Nanobody design against EthD

The target is the ethyl tert-butyl ether degradation protein EthD from Stenotrophomonas chelatiphaga.

Target sequence: MLVSYAGRLGDRFDREYYMTRHIPMVEEAWMPLGLQSTDVLFSANGDQEIAAVCLCKFKTEGAMHAALSAPETVAIMSDIERFTDIAPTRRILAGP

Starting nanobody, numbered sequentially along the chain: EVQLVESGGGLVQAGGSLRLSCVASGITISDLLLAWYRQPPGNERDWVATIFLDSTNYADSVKGRFTVSRDNAKNTLYLQMNSLEPEDTATYYCWDLFNNIWGQGTLVTVSS

This is the structural model for those sequences.
């Protein structure tokens, strides 16, 4: 699953909180449910429309669906406001 | 313009059944992460059920009695509540977790 935070220059995105608080929360909640890795990238310069992306790789598509519907996911989604006002977009991607 | 509107609440006797509806407007529900929450009088909101695509999860207190489903053609989320108990008395809310949008709630009262 690819999570994108499409933002404008000056939109709030707390990179330190995301890496030190939010991502560890995601890993703790979803690794038992089949999450394998979280790969985070931030914009390299100030003129692009993407503040951050996270590639959340799951063992299977079914594991991803189960993780998203799990009660632990509520805390993850509720935590977004603590680091950003940007609404994330999500895309489901298939591997080879 | 995105709105979620709950309906179907009311007064029902213990052991009875109700079906709640949550109609979405301004957004298509088929790919959303949707949940039902309830707030008992004087208490915090409690999780009831979650649905994402064909995956569902339920709180232990409602498992086997409640069923979450959706009708994509009607853009509507449902909660079928069977074998209702007085402890199920609450205001029930639907929540779009991806967009952080709540409905206004519908009151369910279960009398003994």
């Amino acid at each position: 699953m690819l999570v994108s935070y499409a933002g404008r220059l000056g939109d709030r995105f707390d990179r330190e909180y995301y890496m030190t608080r939010h991502i560890p929360m995601v890993e703790e909640a979803w690794m038992p449910l089949g999450l394998q890795s979280t790969d985070v990238l931030f914009s390299a310069n100030g003129d692009q429309e993407i503040a951050a992306v996270c590639l959340c790789k799951f063992k299977t598509e079914g594991a991803m669906h189960a993780a998203l519907s799990a009660p632990e996911t509520v805390a993850i989604m509720s935590d977004i406001e603590r680091f950003t006002d940007i609404a994330p977009t999500r895309r489901i991607l298939a591997g080879p | 313009e995105v709105q979620l509107v709950e309906s179907g609440g009311g007064l029902v006797q213990a052991g009875g059944s109700l079906r709640l509806s949550c109609v979405a407007s301004g957004i298509t529900i088929s790919d959303l992460l949707l949940a039902w929450y309830r707030q008992p009088p004087g208490n915090e909101r409690d999780w009831v059920a979650t649905i994402f695509l064909d995956s569902t999860n339920y709180a232990d207190s409602v498992k086997g009695r409640f069923t979450v489903s959706r009708d994509n053609a009607k853009n509507t989320l449902y909660l079928q509540m069977n074998s209702l108990e007085p402890e199920d008395t609450a205001t029930y809310y639907c929540w779009d977790l991806f967009n952080n949008i709540w409905g206004q709630g519908t009151l369910v009262t279960v009398s003994s």

All structures and binding outcomes here are computed predictions, and none has been measured.

Round 1. With the starting nanobody as the template, the change is Phe52→Leu in CDR2, where the phenyl ring rests against the target's helical residues His65 and Leu68. This is expected to hurt binding. The variant has no reliably predicted docking position, perhaps because leucine, though nonpolar, lacks the broad, flat face that spans both residues.

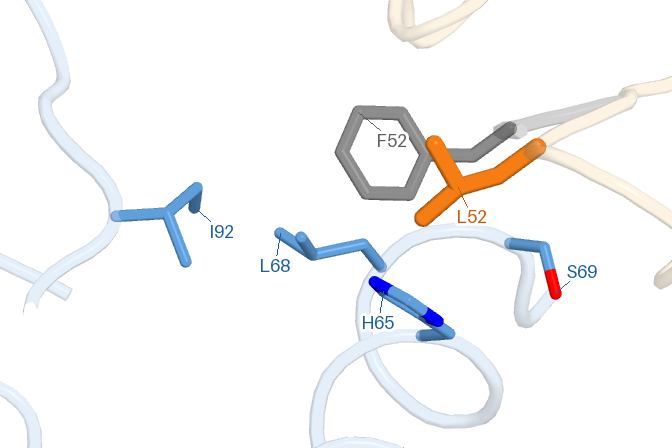
Phe52→Leu near target His65, Leu68 and Ser69, with the old side chain gray, the new one orange and the target's residues blue. Each close-up shows one of several predicted models, with close polar atoms joined by dashes; the text counts only contacts that most of the models share.

Round 2. Phe98→Tyr adds a hydroxyl to a CDR3 ring that touches target Leu68, Met77 and the strand residue Arg90. The addition is expected to hurt, and the placement of the nanobody becomes uncertain. The hydroxyl may be crowded, or buried without a hydrogen-bond partner.

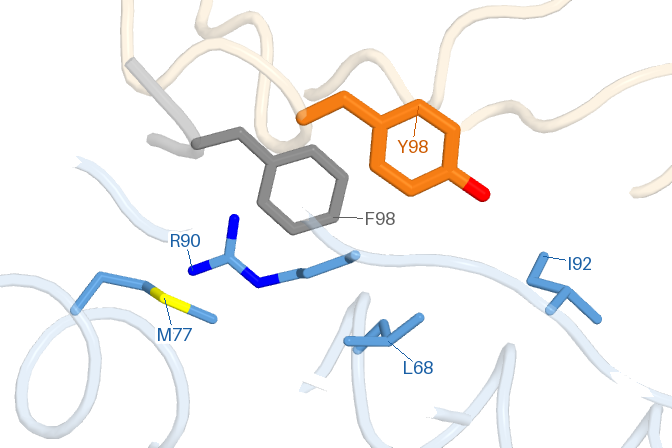
Phe98→Tyr beside target Leu68, Met77 and Arg90.

Round 3. Asn57→Arg replaces a CDR2 residue that lies against target Ser69 and hydrogen-bonds to both its backbone and its side chain. Arginine is expected to hurt, and no dependable complex emerges. It can donate hydrogen bonds, but is probably too long to make them where the short amide does.

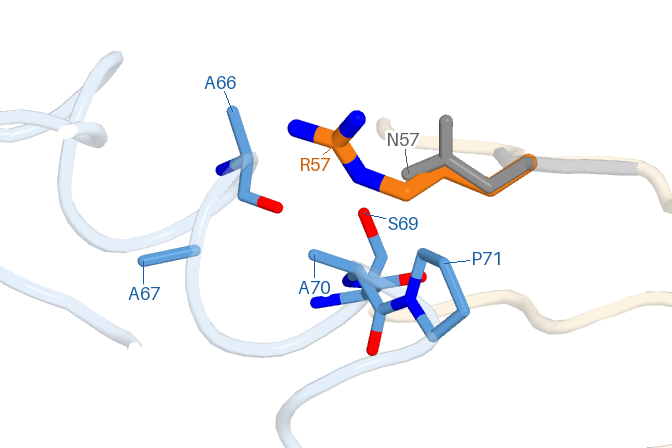
Asn57→Arg, laid onto the template's pose, near target Ala66, Ser69 and Pro71.

Round 4. Asn57→Leu puts a nonpolar side chain of similar size in place of the amide bonded to target Ser69. This too is expected to hurt, with the binding mode unresolved. Leucine's side chain cannot hydrogen-bond, which suggests that the position needs polarity as well as a short reach.

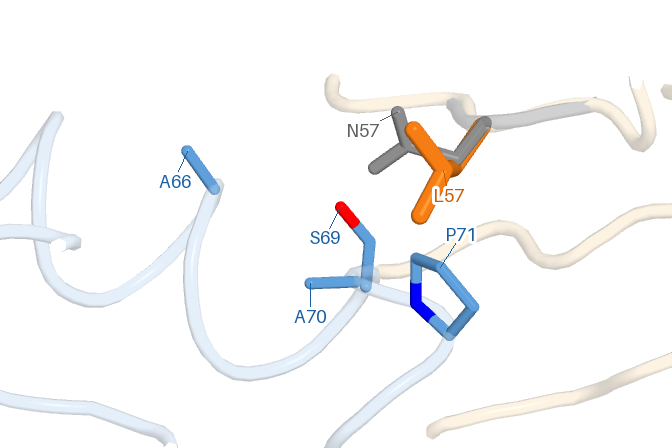
Asn57→Leu, laid onto the template's pose, near target Ser69, Ala70 and Pro71.

Round 5. Phe52→Met exchanges the ring on target His65 and Leu68 for a flexible sulfur-containing chain. The exchange is expected to hurt and leaves the docking in doubt. As with leucine, hydrophobicity alone seems a poor substitute for a rigid aromatic surface.

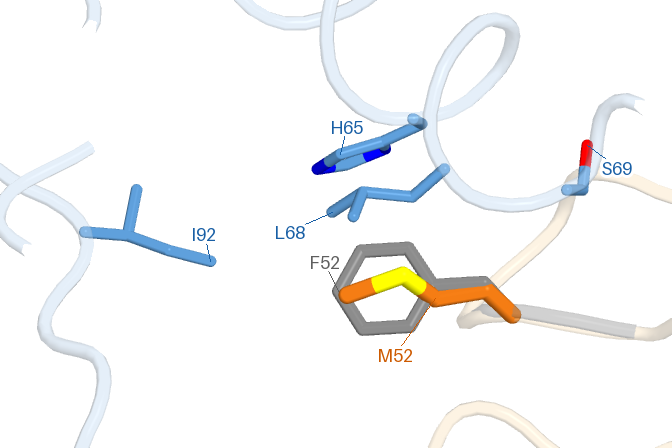
Phe52→Met, laid onto the template's pose, near target His65 and Leu68.

Round 6. Thr50→His alters a small, branched CDR2 residue in contact with target Ser69. Histidine is expected to hurt, and the prediction settles on no trustworthy arrangement. A wide, polar imidazole may fit badly so close to the target's helix.

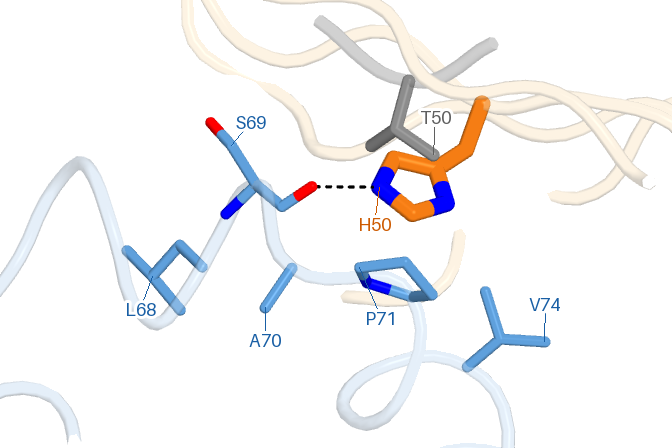
Thr50→His near target Leu68, Ser69 and Pro71.

Round 7. Phe52→Arg brings a positive charge to the site facing target His65 and Leu68. The change is expected to hurt, and the nanobody cannot be placed with confidence. Although guanidinium is flat, holding it against a leucine would probably cost it favorable contact with water.

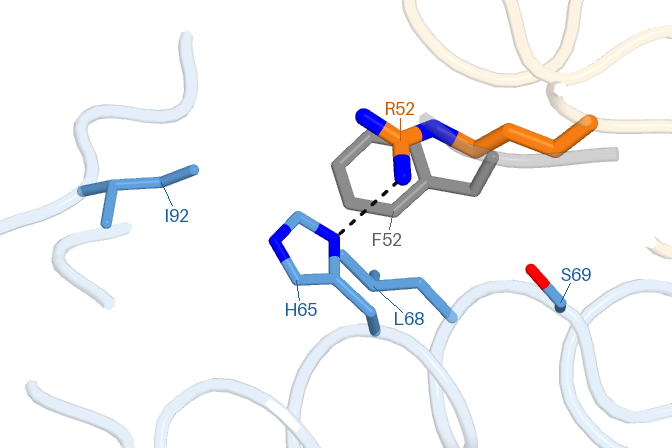
Phe52→Arg beside target His65 and Leu68.

Round 8. Phe52→His swaps the phenyl ring on target His65 and Leu68 for an imidazole. It is expected to hurt, again without a credible binding geometry. Histidine is aromatic but smaller and more polar, so the variants here together point to a need for a ring that is both broad and nonpolar.

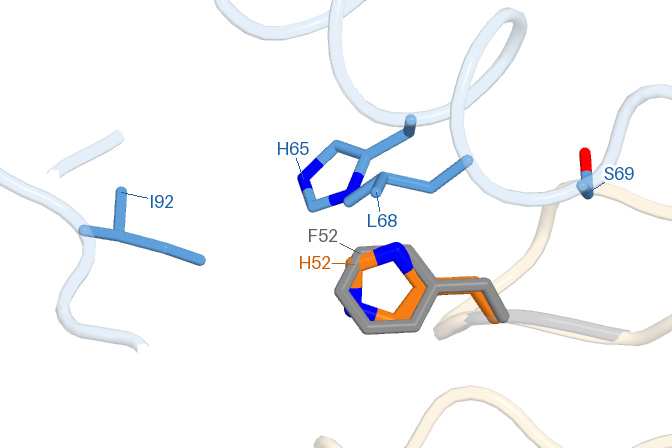
Phe52→His beside target His65 and Leu68.

Round 9. In CDR1, Leu33→Met modifies a side chain touching target Leu68 and Met77. Methionine is expected to hurt, and its contacts cannot be assigned reliably. The two residues have similar volumes, so leucine's particular branched shape may be what suits this spot.

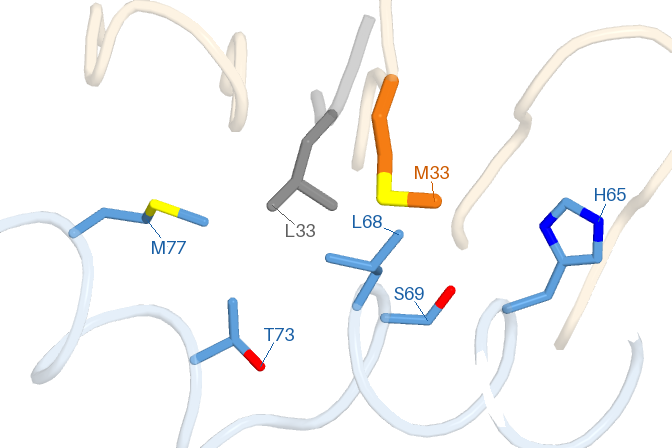
Leu33→Met near target Leu68 and Met77.

Round 10. Leu53→Tyr enlarges a CDR2 residue whose only target contact is His65. This is expected to help greatly, and the variant becomes the template. Tyr53 keeps His65 and also reaches Ile92 in a target loop, while the nanobody's Leu33 loses touch with Met77. The longer aromatic side chain probably helps by bridging helix and loop.

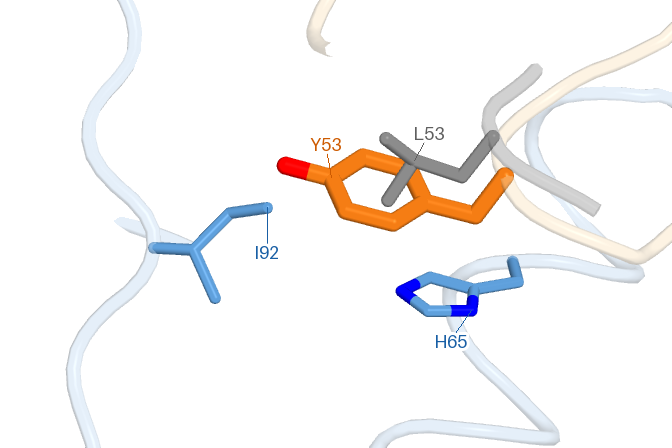
Leu53→Tyr with target His65 and Ile92.

Round 11. Leu33→Val shortens the CDR1 residue, which now touches only target Leu68. The shorter chain is expected to hurt badly. Val33 still meets Leu68, and the nanobody's Tyr37 and Leu97 gain contacts with target Val74 and Met77, respectively. These contacts do not explain the loss, although a preference for leucine's shape would fit both valine and methionine.

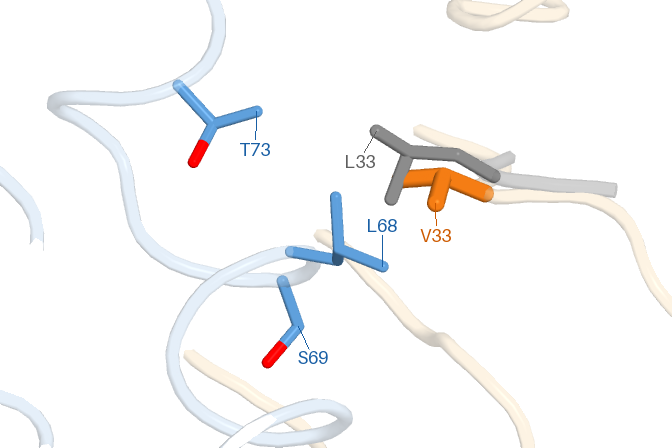
Leu33→Val near target Leu68, Ser69 and Thr73.

Round 12. Ser55→Glu replaces a small CDR2 residue lying against target His65 with a longer, acidic one. It is expected to hurt severely. Glu55 touches both His65 and Ala66, but the nanobody's Tyr53 no longer reaches Ile92. The extra bulk may shift CDR2, trading a valuable contact for a lesser one.

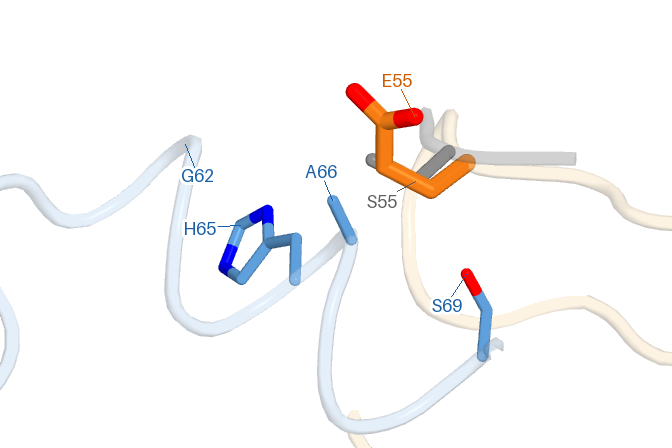
Ser55→Glu beside target His65 and Ala66.

Round 13. Thr50→Ile makes the residue on target Ser69 nonpolar while retaining its branching. This is expected to help, and Ile50 joins Tyr53 in the template. Ser69 remains its only partner, so no new contact accounts for the gain. Isoleucine may simply fill the space more snugly than threonine, without histidine's width or polarity.

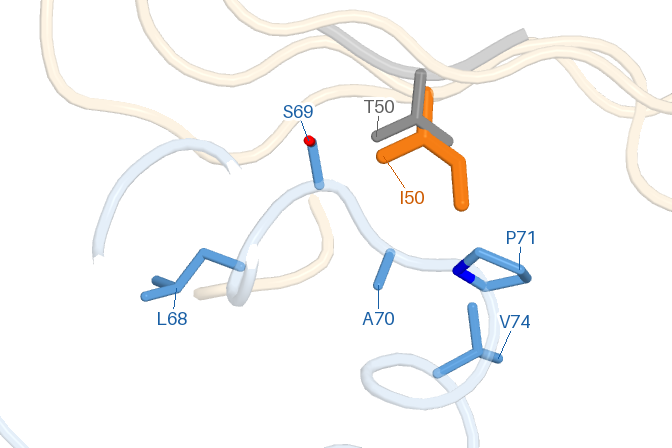
Thr50→Ile near target Leu68, Ser69 and Pro71.

Round 14. Ser55→Phe sets a large ring where serine meets target His65. The ring is expected to hurt considerably, and no convincing docked structure results. With glutamate also disfavored, limited room beside the helix is a likely explanation.

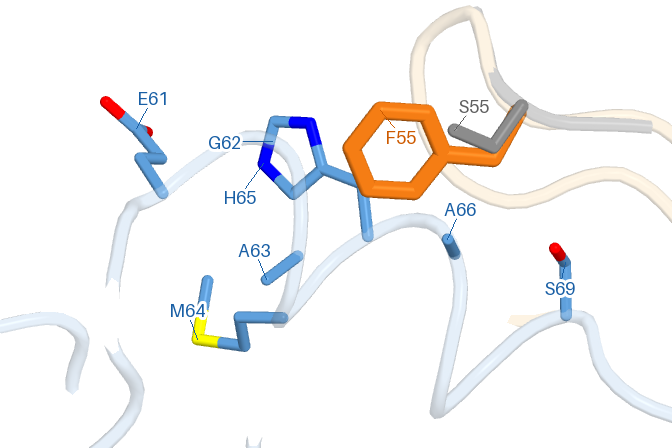
Ser55→Phe, laid onto the template's pose, near target Gly62, His65 and Ala66.

Round 15. Tyr53→Arg substitutes a long, charged chain for the ring spanning target His65 and Ile92. The substitution is expected to hurt a great deal. Arg53 keeps His65 and forms a salt bridge with target Glu61, but gives up Ile92. Elsewhere on the nanobody, Asp54 gains a hydrogen bond to His65, and Asn57 loses its bond to the Ser69 side chain. The new polar interactions, which must compete with water, apparently cannot replace the ring's packing.

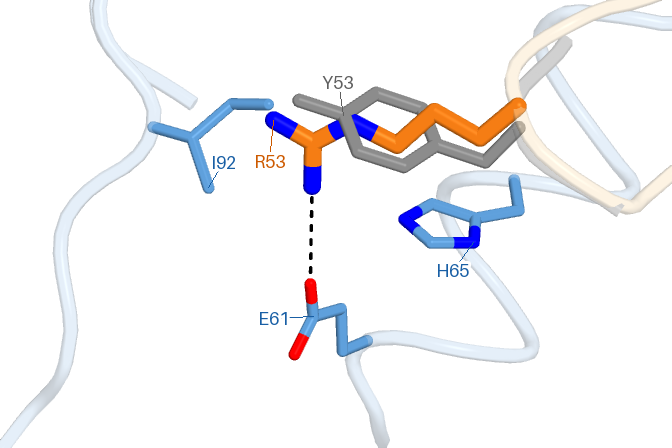
Tyr53→Arg with target Glu61, His65 and Ile92.

Round 16. Ser55→Ile places a branched hydrocarbon at serine's contact with target His65. It is expected to hurt substantially, leaving the nanobody's orientation uncertain. Acidic, aromatic and aliphatic replacements all fare poorly here, and their shared feature, greater size, is the most plausible cause.

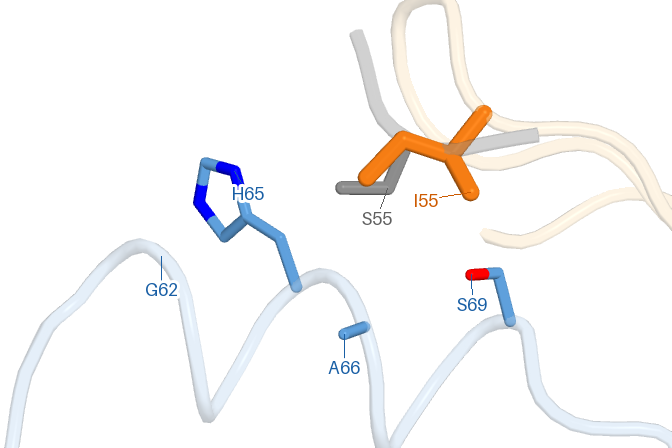
Ser55→Ile near target Gly62, His65 and Ala66.

Round 17. Trp95→Val removes a bulky CDR3 ring that leans on target Val74. The change is expected to help, and the template now carries Ile50, Tyr53 and Val95. Val95 has no persistent target contact, the nanobody's Leu97 also leaves Val74, and Asn57 loses its hydrogen bond to the Ser69 side chain. Lost contacts do not explain an improvement, though removing the indole might let the remaining interface seat more comfortably.

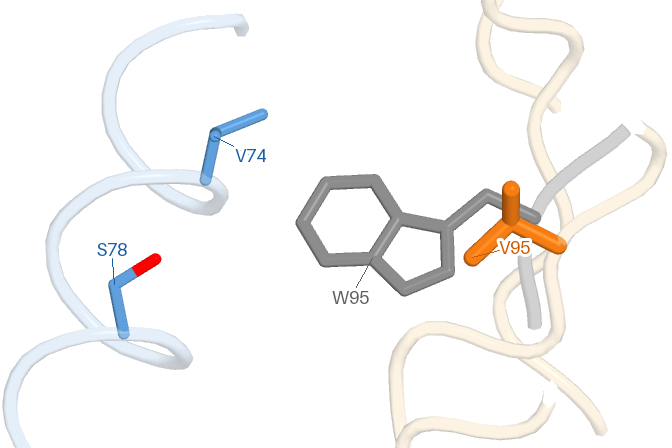
Trp95→Val near target Val74 and Ser78.

Round 18. Tyr53→Leu returns the residue touching target His65 and Ile92 to its starting identity. The reversal is expected to hurt, so Tyr53 stays. Leu53 contacts only His65, while the nanobody's Asn57 regains packing against Ser69. This supports the inference that tyrosine's reach to Ile92 matters, even with Ile50 and Val95 present.

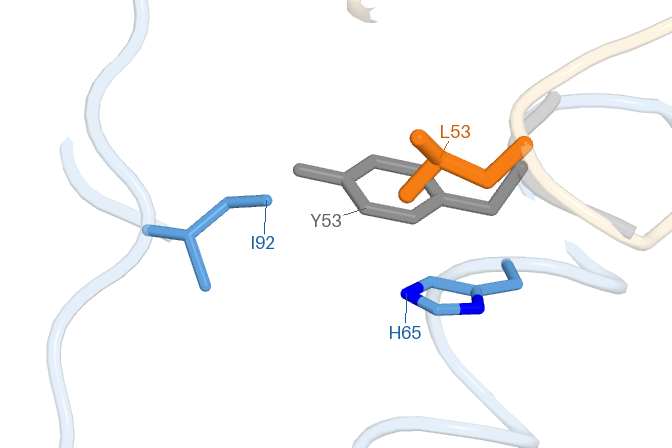
Tyr53→Leu with target His65 and Ile92.

The best design is the template from round 17, carrying Thr50→Ile/Leu53→Tyr/Trp95→Val. It is predicted to bind far better than the starting nanobody, and its interface is modelled with confidence.

Final sequence: EVQLVESGGGLVQAGGSLRLSCVASGITISDLLLAWYRQPPGNERDWVAIIFYDSTNYADSVKGRFTVSRDNAKNTLYLQMNSLEPEDTATYYCVDLFNNIWGQGTLVTVSS

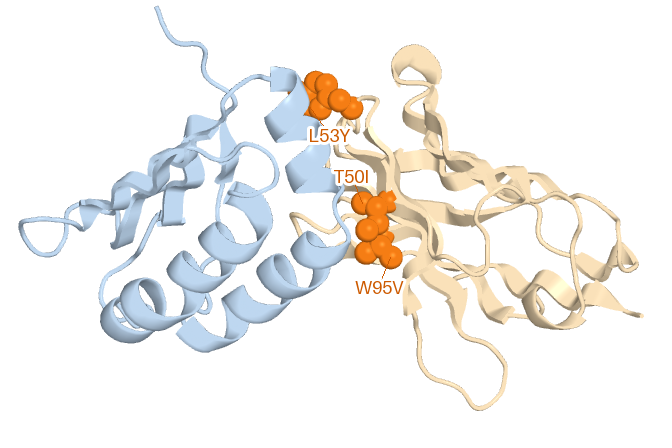
The whole final complex, with the target pale blue, the nanobody pale orange and the side chains that differ from the start shown as orange spheres.

Against EthD, the predictions favor a binder that lays aromatic rings along the helical surface at His65, Leu68 and Ser69 and extends to Ile92, Met77 and Arg90. On the nanobody, this means phenylalanine at 52 over His65, Leu68 and Ser69, tyrosine at 53 between His65 and Ile92, and phenylalanine at 98 against Leu68, Met77 and Arg90. Around these rings, they favor a branched, nonpolar isoleucine at 50 on Ser69, a small serine at 55 beside His65, and a short, polar asparagine at 57, which bonds to the Ser69 backbone and touches Pro71. Framework Trp47 also rests on Pro71, but is untested. Leucine is preferred at 33 and valine over tryptophan at 95, although neither touches the target steadily in the final model.

The predictions argue against replacing the ring at 52 or 53 with an aliphatic or charged chain, placing histidine at 50 or 52, enlarging 55, losing the amide at 57, or adding a hydroxyl at 98. Extra contacts are not enough in themselves: a salt bridge to target Glu61 and packing on Ala66 both appear in designs expected to bind much worse, each of which loses Ile92.